The target was a gamma-glutamylcyclotransferase AIG2-like domain-containing protein from Cellulophaga, with this sequence: MNTYLFSYGSLQEIEVQLKLYGRKLIGVKDSLQGYQISDEKVAALYPILIKATEKNSSVNGLVFQISAKELVVSDDYEGHEYHRIAITLTSGKKAWCYVKPQ

The binder was a nanobody of 122 residues, and it started out like this: QVQLVESGGGLVQAGASLRLSCAASGSTFDNLRNVVGWYRQAPGKQRELVAAILLAGGRTNYADSVKGRFTISRDRAKNMVYLQMNSLKPEDTAVYYCNFKSLGRSSAEDSWGQGTQVTVSS

In silico complex, binder last:
Amino acid sequence: MNTYLFSYGSLQEIEVQLKLYGRKLIGVKDSLQGYQISDEKVAALYPILIKATEKNSSVNGLVFQISAKELVVSDDYEGHEYHRIAITLTSGKKAWCYVKPQ
Amino acid sequence: QVQLVESGGGLVQAGASLRLSCAASGSTFDNLRNVVGWYRQAPGKQRELVAAILLAGGRTNYADSVKGRFTISRDRAKNMVYLQMNSLKPEDTAVYYCNFKSLGRSSAEDSWGQGTQVTVSS
């Protein structure tokens, strides 16, 4: 069963995709309304998605179609620092997205 | 279980250069989520980030106070991370710590070295 994953971070990188999935993913540009990238980072490098304080804020990224097996691999890659939430993108597409737990 | 040993600290005059080294042992540098950071702590101050490098791909991040003066680099063949510190100032005086973080469900790690003292006299 296939699903969509929205990435604003390192899952967009081809080196990461090849190592994790054994294939290059096809990404489509999209955005997530009502969110912004925090000034804080995980491990000094990884972005944190937070709800925006301004209504018109959005985060650009890529959406990928992935398998259920690939979603499990993605969970392991994102680790304990992030968890998955369901979102609706600007395009109307429903997808998963990783965020840092509150 | 990564073990970290810092070296290269010392007492120098303002304007001088130093290179700090961090030798890592135990784990490979090939994990996609492995980050090495240099942090520093001056007396009476909170520990602050100086620079970080993603071991895969080499992406870096620097504190504003050191941009243009400090460079972080890695040698994956030797399991070494370096901090080249140029144009040193008295405010750079601190104990410098190497930190290794591995982020993943099955391999999370957060390891620190013992630190190396850097003292910059005016």
């Amino acid at each position: 069963m296939n699903t969509y994953l929205f990435s604003y971070g390192s899952l967009q990188e081809i080196e990461v995709q090849l190592k994790l999935y054994g294939r290059k993913l096809i990404g489509v540009k999209d955005s997530l309304q009502g969110y912004q990238i925090s000034d804080e980072k995980v491990a000094a490098l990884y972005p944190i998605l937070i709800k925006a304080t301004e209504k018109n804020s959005s985060v650009n990224g890529l959406v990928f179609q992935i398998s259920a097996k690939e979603l499990v691999v993605s969970d392991d890659y994102e680790g304990h620092e992030y968890h998955r939430i369901a979102i609706t993108l600007t395009s109307g597409k429903k997808a998963w997205c990783y965020v840092k737990p509150q | 279980q990564v073990q970290l040993v810092e070296s290269g600290g010392g007492l120098v005059q303002a304007g001088a250069s130093l290179r700090l080294s961090c030798a890592a042992s135990g784990s490979t540098f090939d994990n996609l989520r492995n980050v090495v950071g240099w942090y520093r702590q001056a007396p009476g101050k909170q520990r602050e980030l100086v620079a970080a490098i993603l071991l895969a791909g080499g992406r870096t991040n620097y504190a504003d106070s050191v941009k243009g003066r400090f460079t972080i680099s890695r040698d994956r063949a030797k399991n070494m991370v370096y901090l080249q510190m140029n144009s040193l100032k008295p405010e750079d005086t601190a104990v410098y710590y190497c930190n290794f973080k591995s982020l993943g469900r099955s391999s999370a790690e957060d390891s620190w070295g013992q630190g190396t003292q850097v003292t910059v006299s005016s």

The site on the target drew S10, V16, K19, L20 and D75 through E78 from helices, and E13, K41 through Y46 and G79 through Y82 from loops. Residues are numbered sequentially along each chain, without an antibody scheme. Every structure and outcome you will meet here came from a prediction, and none from an experiment. All substitutions were made in the binder, and each mutant was built on and compared with the baseline, the best design up to that point. The first baseline was the starting design, which could not be placed on the target with confidence.

We begin with N61Y+R105G, whose predicted affinity came out behind the baseline's. It put an aromatic ring into CDR2 and stripped a long, positive side chain from CDR3. Neither design had a reliable pose, so no contacts could explain the difference.

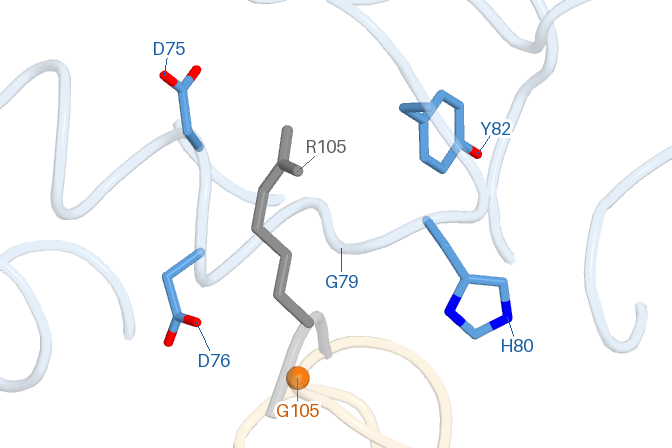
R105G near target D75, D76, G79, H80 and Y82, with the old side chain gray, the new one orange and the target's residues blue, as in all the close-ups. Throughout, dashed lines are the polar contacts of just the one model drawn; a bond that most other predictions lack is treated as absent in the text.

Were the binder to take on R33Y+R59K, the expected result was a loss of binding. CDR1 traded a positive charge for a ring, while CDR2 kept its charge on a slimmer side chain. The binder's position remained uncertain.

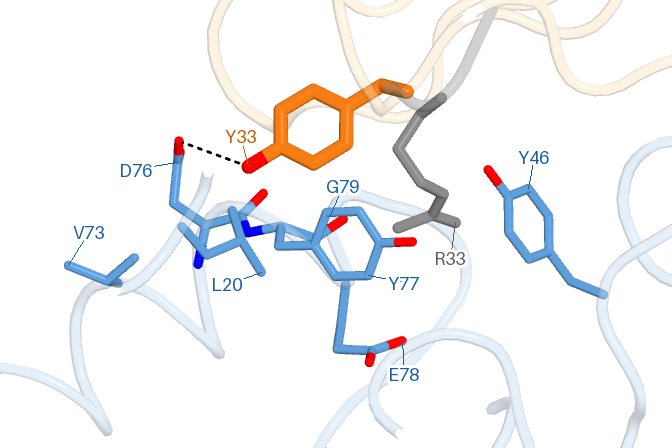
R33Y with target L20, Y46, V73 and D76 through G79.

Given R33Y+I53F, modelled binding dropped. Here the same tyrosine came with a bulkier hydrophobic residue in CDR2, and again no trustworthy pose emerged. R33Y was common to both losses, but it was never tried alone.

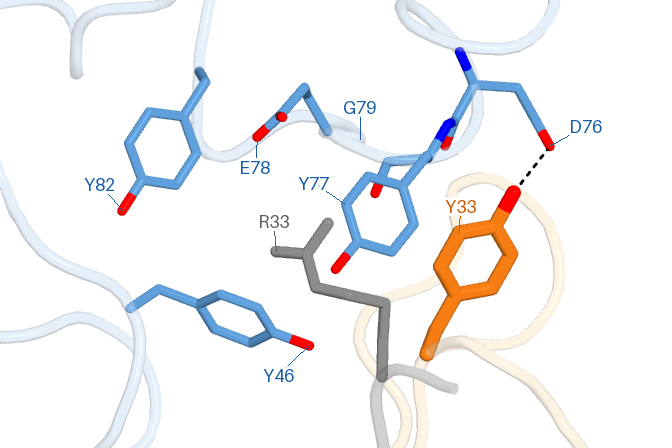
R33Y with target Y46, D76 through G79, and Y82.

With R59I+L103M, the prediction was for a better binder than the baseline. Now there was a confident interface to look at. In CDR2, I59 lay against the target's S10, E13 and L45, and in CDR3, M103 rested on its V42, A43 and E81. A compact hydrocarbon and a flexible methionine plausibly suited these partly nonpolar surfaces, though their shares of the gain could not be separated. The pair became the new baseline.

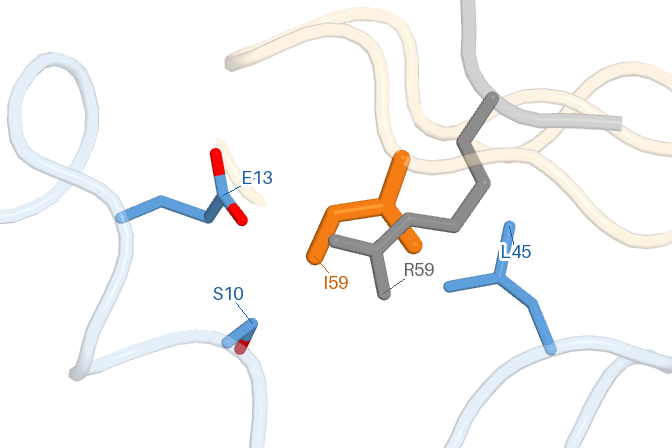
R59I with target S10, E13 and L45.

Against that baseline, D30Q+N61D was computed to be weaker, and the pose became uncertain. In CDR1, D30 had only grazed the target's K19, whereas N61 had leaned on its K41 and hydrogen-bonded to the backbone of its A44. Aspartate cannot donate a hydrogen bond as asparagine can, which may have mattered, but D30Q also removed a negative charge near a lysine.

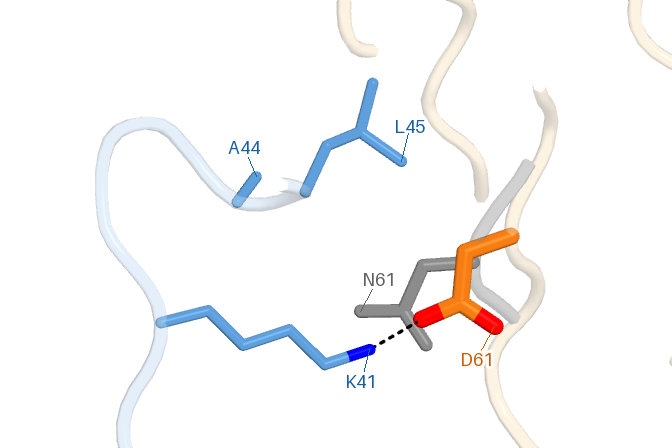
N61D with target K41, A44 and L45.

The predicted affinity of the G57H mutant fell behind the baseline's. The backbone of G57, in CDR2, had made a hydrogen bond to the target's E15, and with histidine there the binder had no dependable placement. Perhaps the loop, as it was then arranged, relied on glycine's small size or flexibility.

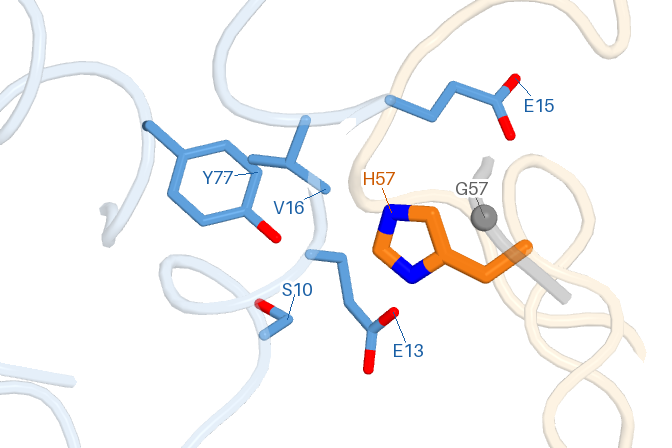
G57H with target S10, E13, E15, V16 and Y77.

Adopting I53T+G57N+I59S was expected to cost binding. All three put polar side chains into CDR2, where I53 had brushed the target's L45, G57 had bonded to E15 and I59 had covered S10, E13 and L45. The confident pose disappeared. Lost hydrophobic packing was one reasonable explanation, and the replaced glycine was another.

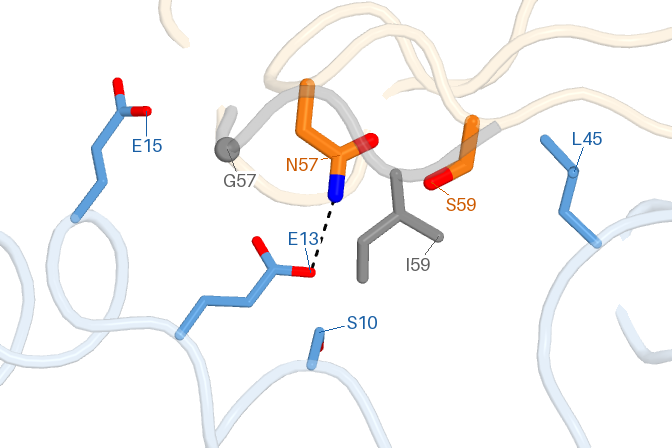
I59S and G57N with target S10, E13, E15 and L45.

Given L54P, predicted binding rose. In CDR2, leucine had touched the target's L45 and Y46, while proline touched only L45, and the surrounding contacts shifted. The binder's R33 settled against Y46 and Y82, and the backbone of I59 found a hydrogen bond to E13. In exchange, L32 left the target's L20, R33 lost its bond to the Y77 backbone, and G57 lost its bond to E15. Proline restricts the backbone, so it may have held CDR2 in a shape that seated the binder better. It was carried forward.

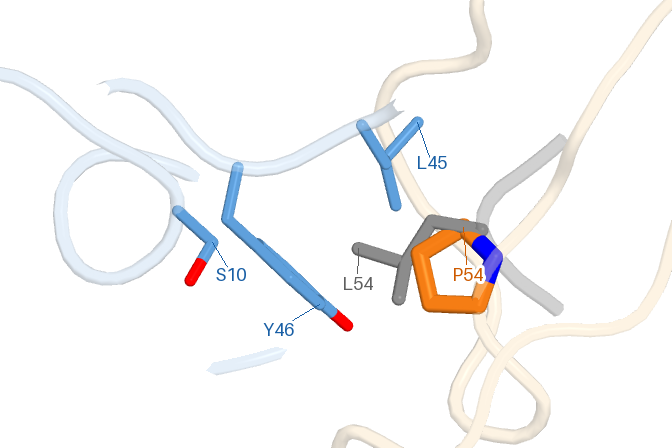
L54P with target S10, L45 and Y46.

R33V+G104R was predicted to make a far poorer binder, and it left no reliable pose. R33 had been deeply engaged. Its backbone bonded to the target's Y46, it lay against Y46, Y77, E78 and Y82, and it made both a salt bridge with E78 and a hydrogen bond to that residue's backbone. Valine has neither the reach nor the charge for this. Still, an arginine at 104, where glycine had skimmed the target's H80, might also have crowded CDR3.

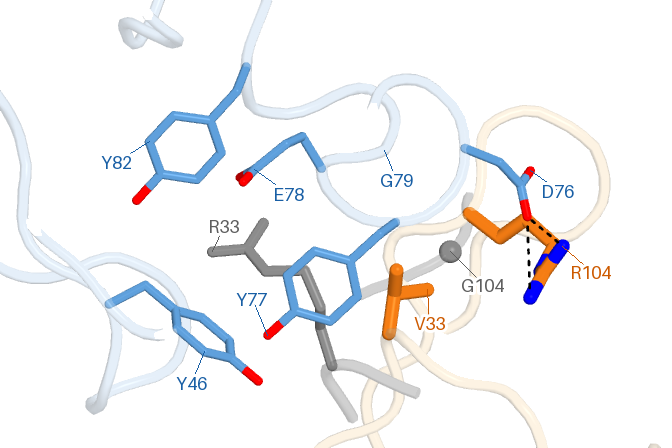
R33V and G104R with target Y46, D76 through G79, and Y82.

Next to the baseline, L32F+V35L was modelled as much weaker. In CDR1, L32 had rested on the target's Y77, and V35 had nestled against its A43, L45 and Y46. Both replacements were hydrophobic but larger, and the binder could no longer be placed with confidence. I would infer that at least one of these spots had little room to spare.

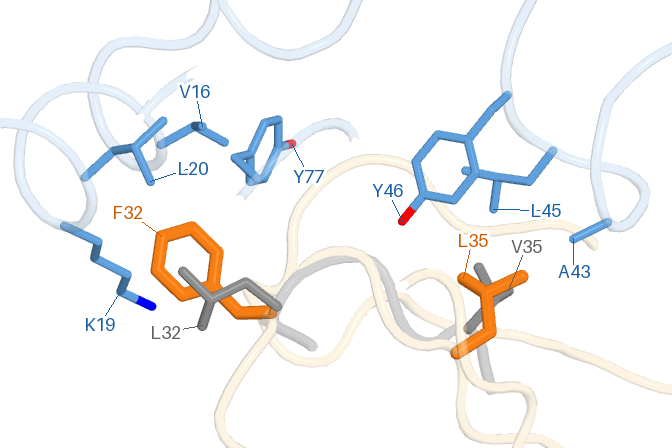
V35L and L32F with target V16, K19, L20, A43, L45, Y46 and Y77.

The computed affinity of R33K+G57H came out far ahead. K33 kept the salt bridge with the target's E78, the backbone bond to Y46 and the packing against Y46, Y77 and E78, while giving up Y82 and the bond to the E78 backbone. H57 lay against the target's E15 and K19, which glycine had only brushed. Elsewhere, the binder's N31 gained hydrogen bonds to the backbones of D76 and Y77, and A52 met L45.

Remember that G57H had lost on its own. That was before L54P, while G57 still bonded to E15, so the loop may since have become more tolerant. Lysine's slimmer tip may also have let CDR1 settle more closely. Neither substitution could claim the credit alone, and both joined the baseline.

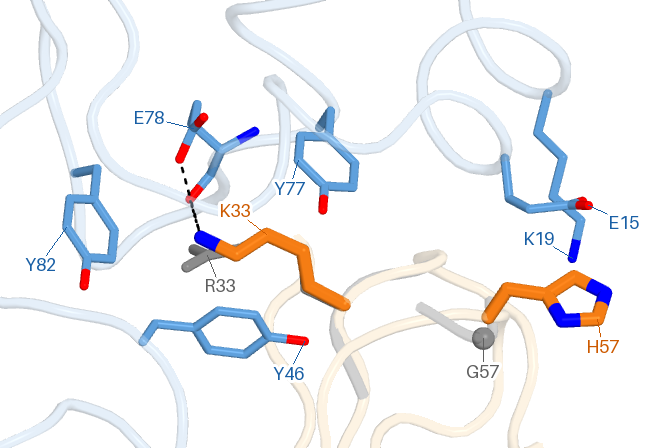
R33K and G57H with target E15, K19, Y46, Y77, E78 and Y82.

Adding A56S was expected to improve binding. In CDR2, alanine had hardly reached the target's K19, while serine hydrogen-bonded to it, and the binder's H57 came away from E15. The new bond used serine's backbone, so the benefit may have come from a small adjustment of the loop. The serine stayed.

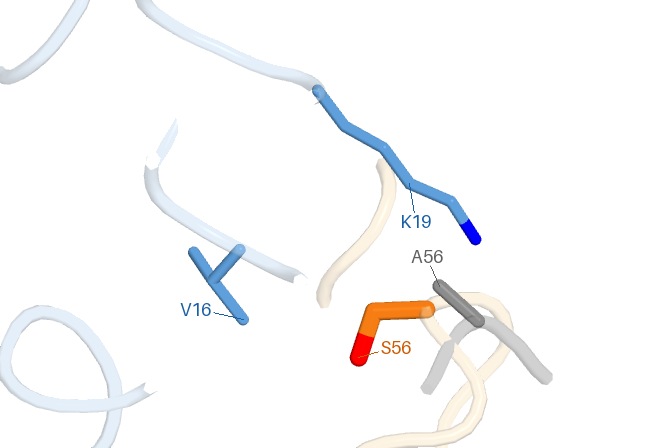
A56S with target V16 and K19.

With L32I+H57E+S106K, modelled binding rose again. I32 lay against the target's K19, L20 and Y77, just as leucine had. E57 gave up histidine's faint touch on K19, and position 106 in CDR3 had no lasting contact before or after. The binder's M103 and A108 even lost contacts with the target's H80. The contacts did not explain this gain, but all three substitutions were carried forward.

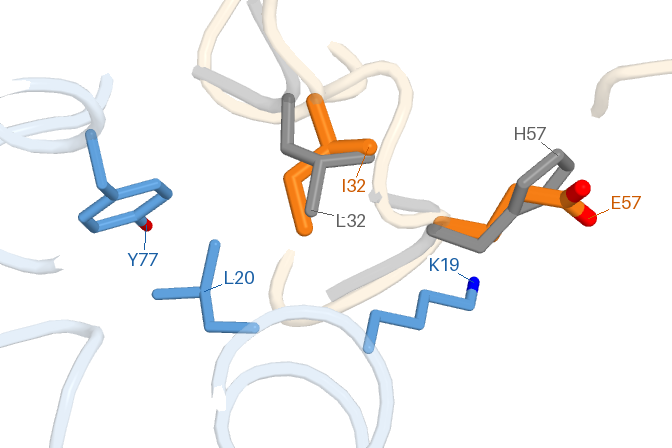
L32I and H57E with target K19, L20 and Y77.

I59V gave a binder predicted to be about on par with the baseline. Valine preserved the backbone hydrogen bond and the packing with the target's E13, and the binder's A108 returned to H80. Isoleucine's extra carbon seemed to add little, but with no clear gain from the change, I59 remained.

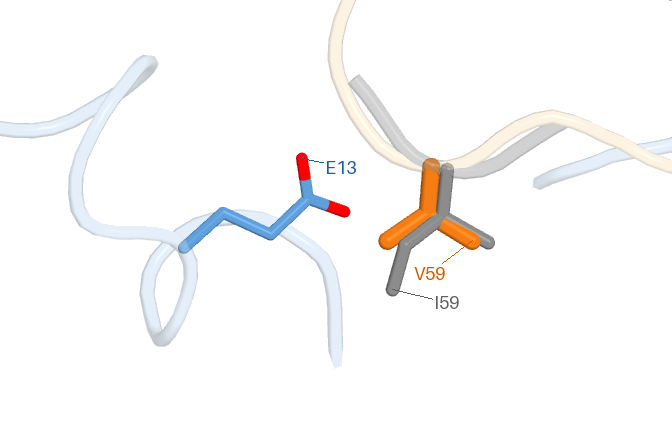
I59V with target E13.

Compared with the baseline, K33P+S56T was computed to be far weaker. P33 still touched the target's Y46 and Y77, but it lost every link to E78 and, having no backbone NH, the hydrogen bond to Y46. T56 pressed against the target's E15 and K19 in place of serine's hydrogen bond. The binder's N31 lost its bonds to D76 and Y77, I59 lost its bond to E13, and E57 moved against E15, gaining a backbone bond but bringing like charges together. Removing the lysine probably did much of the harm, though threonine could have contributed.

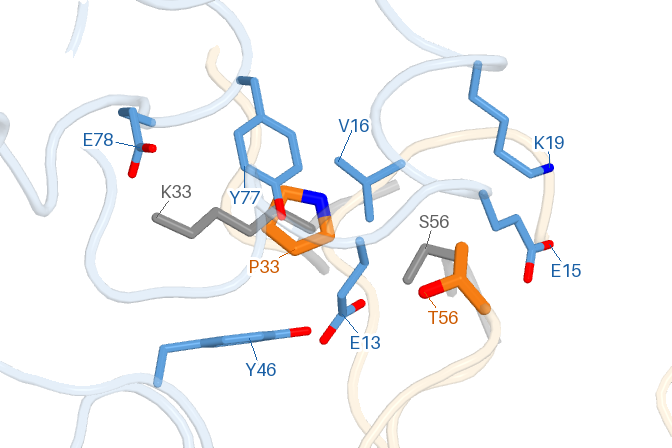
K33P and S56T with target E13, E15, V16, K19, Y46, Y77 and E78.

The predicted affinity of K33G+R105H came out far behind. G33 kept only the backbone bond to the target's Y46. H105 skimmed H80, where arginine had lightly touched D75, D76, G79 and H80. The binder's I32 reached the target's V16, but N31 again lost its hydrogen bonds, S56 let go of K19, and E57 again bonded to E15 with their like charges close. The resemblance to the proline mutant suggested that the lysine side chain helped position CDR1 and CDR2 together, although R105H may have added to the loss.

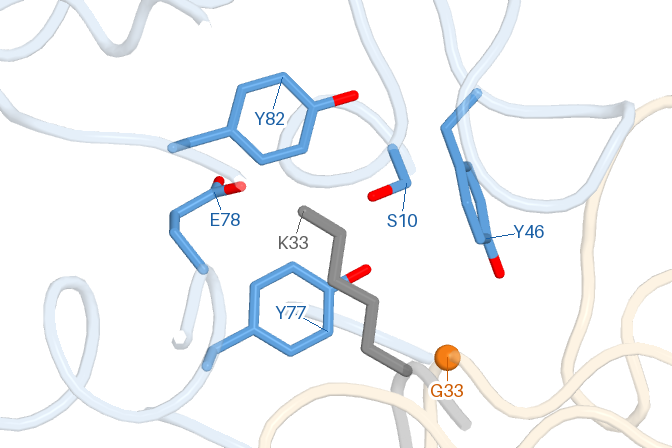
K33G with target S10, Y46, Y77, E78 and Y82.

Were the binder to take on P54I, the expected result was a large loss of binding. Proline had sat against the target's L45, and isoleucine left no convincing pose. Since leucine had also done worse than proline, this position seemed to favor the ring's constraint on the backbone over a larger hydrophobic side chain.

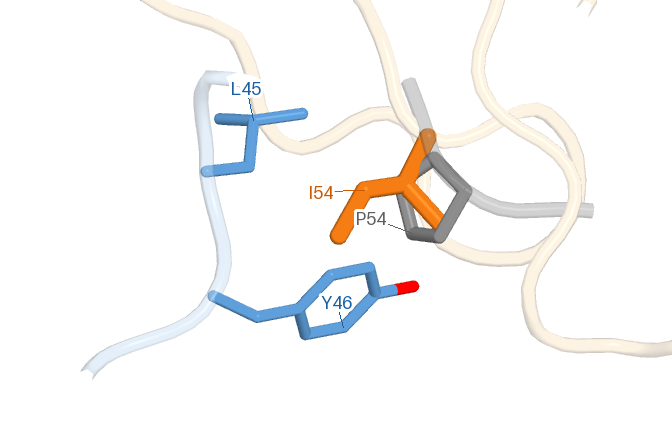
P54I with target L45 and Y46.

Given E57G, predicted binding stayed roughly level. Glutamate had held no lasting contact, glycine just grazed the target's K19, and the binder's A108 regained H80. In this setting the side chain at 57 apparently mattered little, and the baseline kept E57.

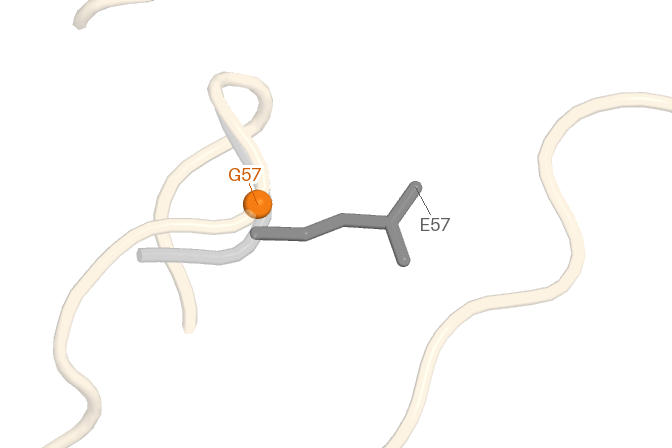
E57G, with no target residue close enough to be drawn.

That left the L32I+H57E+S106K mutant as the best design overall. Relative to the start it carried L32I+R33K+L54P+A56S+G57E+R59I+L103M+S106K, and it had a confident interface and far stronger predicted binding.

Here is its sequence: QVQLVESGGGLVQAGASLRLSCAASGSTFDNIKNVVGWYRQAPGKQRELVAAIPLSEGITNYADSVKGRFTISRDRAKNMVYLQMNSLKPEDTAVYYCNFKSMGRKSAEDSWGQGTQVTVSS

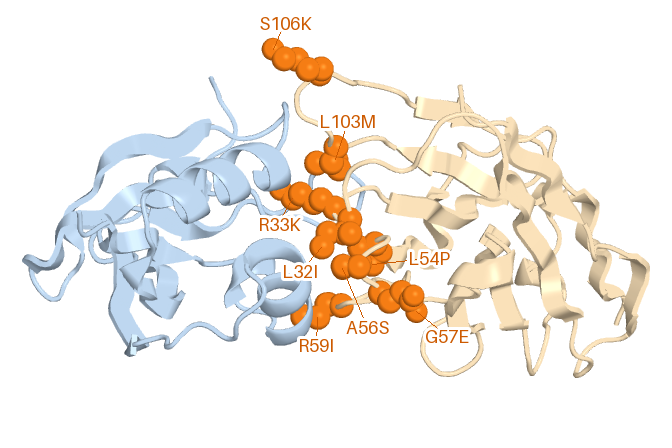
The whole final complex, with the target pale blue, the binder pale orange and the side chains that differ from the start as orange spheres.

So what did this target want from a binder? In CDR1, the predictions favored a long, positive side chain at 33, lysine in the best design, lying along the target's Y46 and Y77 and pairing with E78. Around it they favored N31 for bonds to the D76 and Y77 backbones, an aliphatic residue at 32 against K19, L20 and Y77, and a small valine at 35 against A43, L45 and Y46.

In CDR2, they favored proline at 54 against the target's L45, serine at 56 beside K19, isoleucine or valine at 59 against E13, and asparagine at 61 bonding to the A44 backbone. In CDR3, the favored design laid M103 across the target's V42, Y46 and E81, with backbone bonds from G104 and S107 to H80. Positions 57 and 106 offered no steady contact in the end.

The clearest thing to avoid, according to the predictions, was replacing the proline at 54. They also argued against uncharged residues at 33, extra bulk at 32 and 35, and a polar or charged residue at 59, though those warnings came from mutants that changed several positions at once.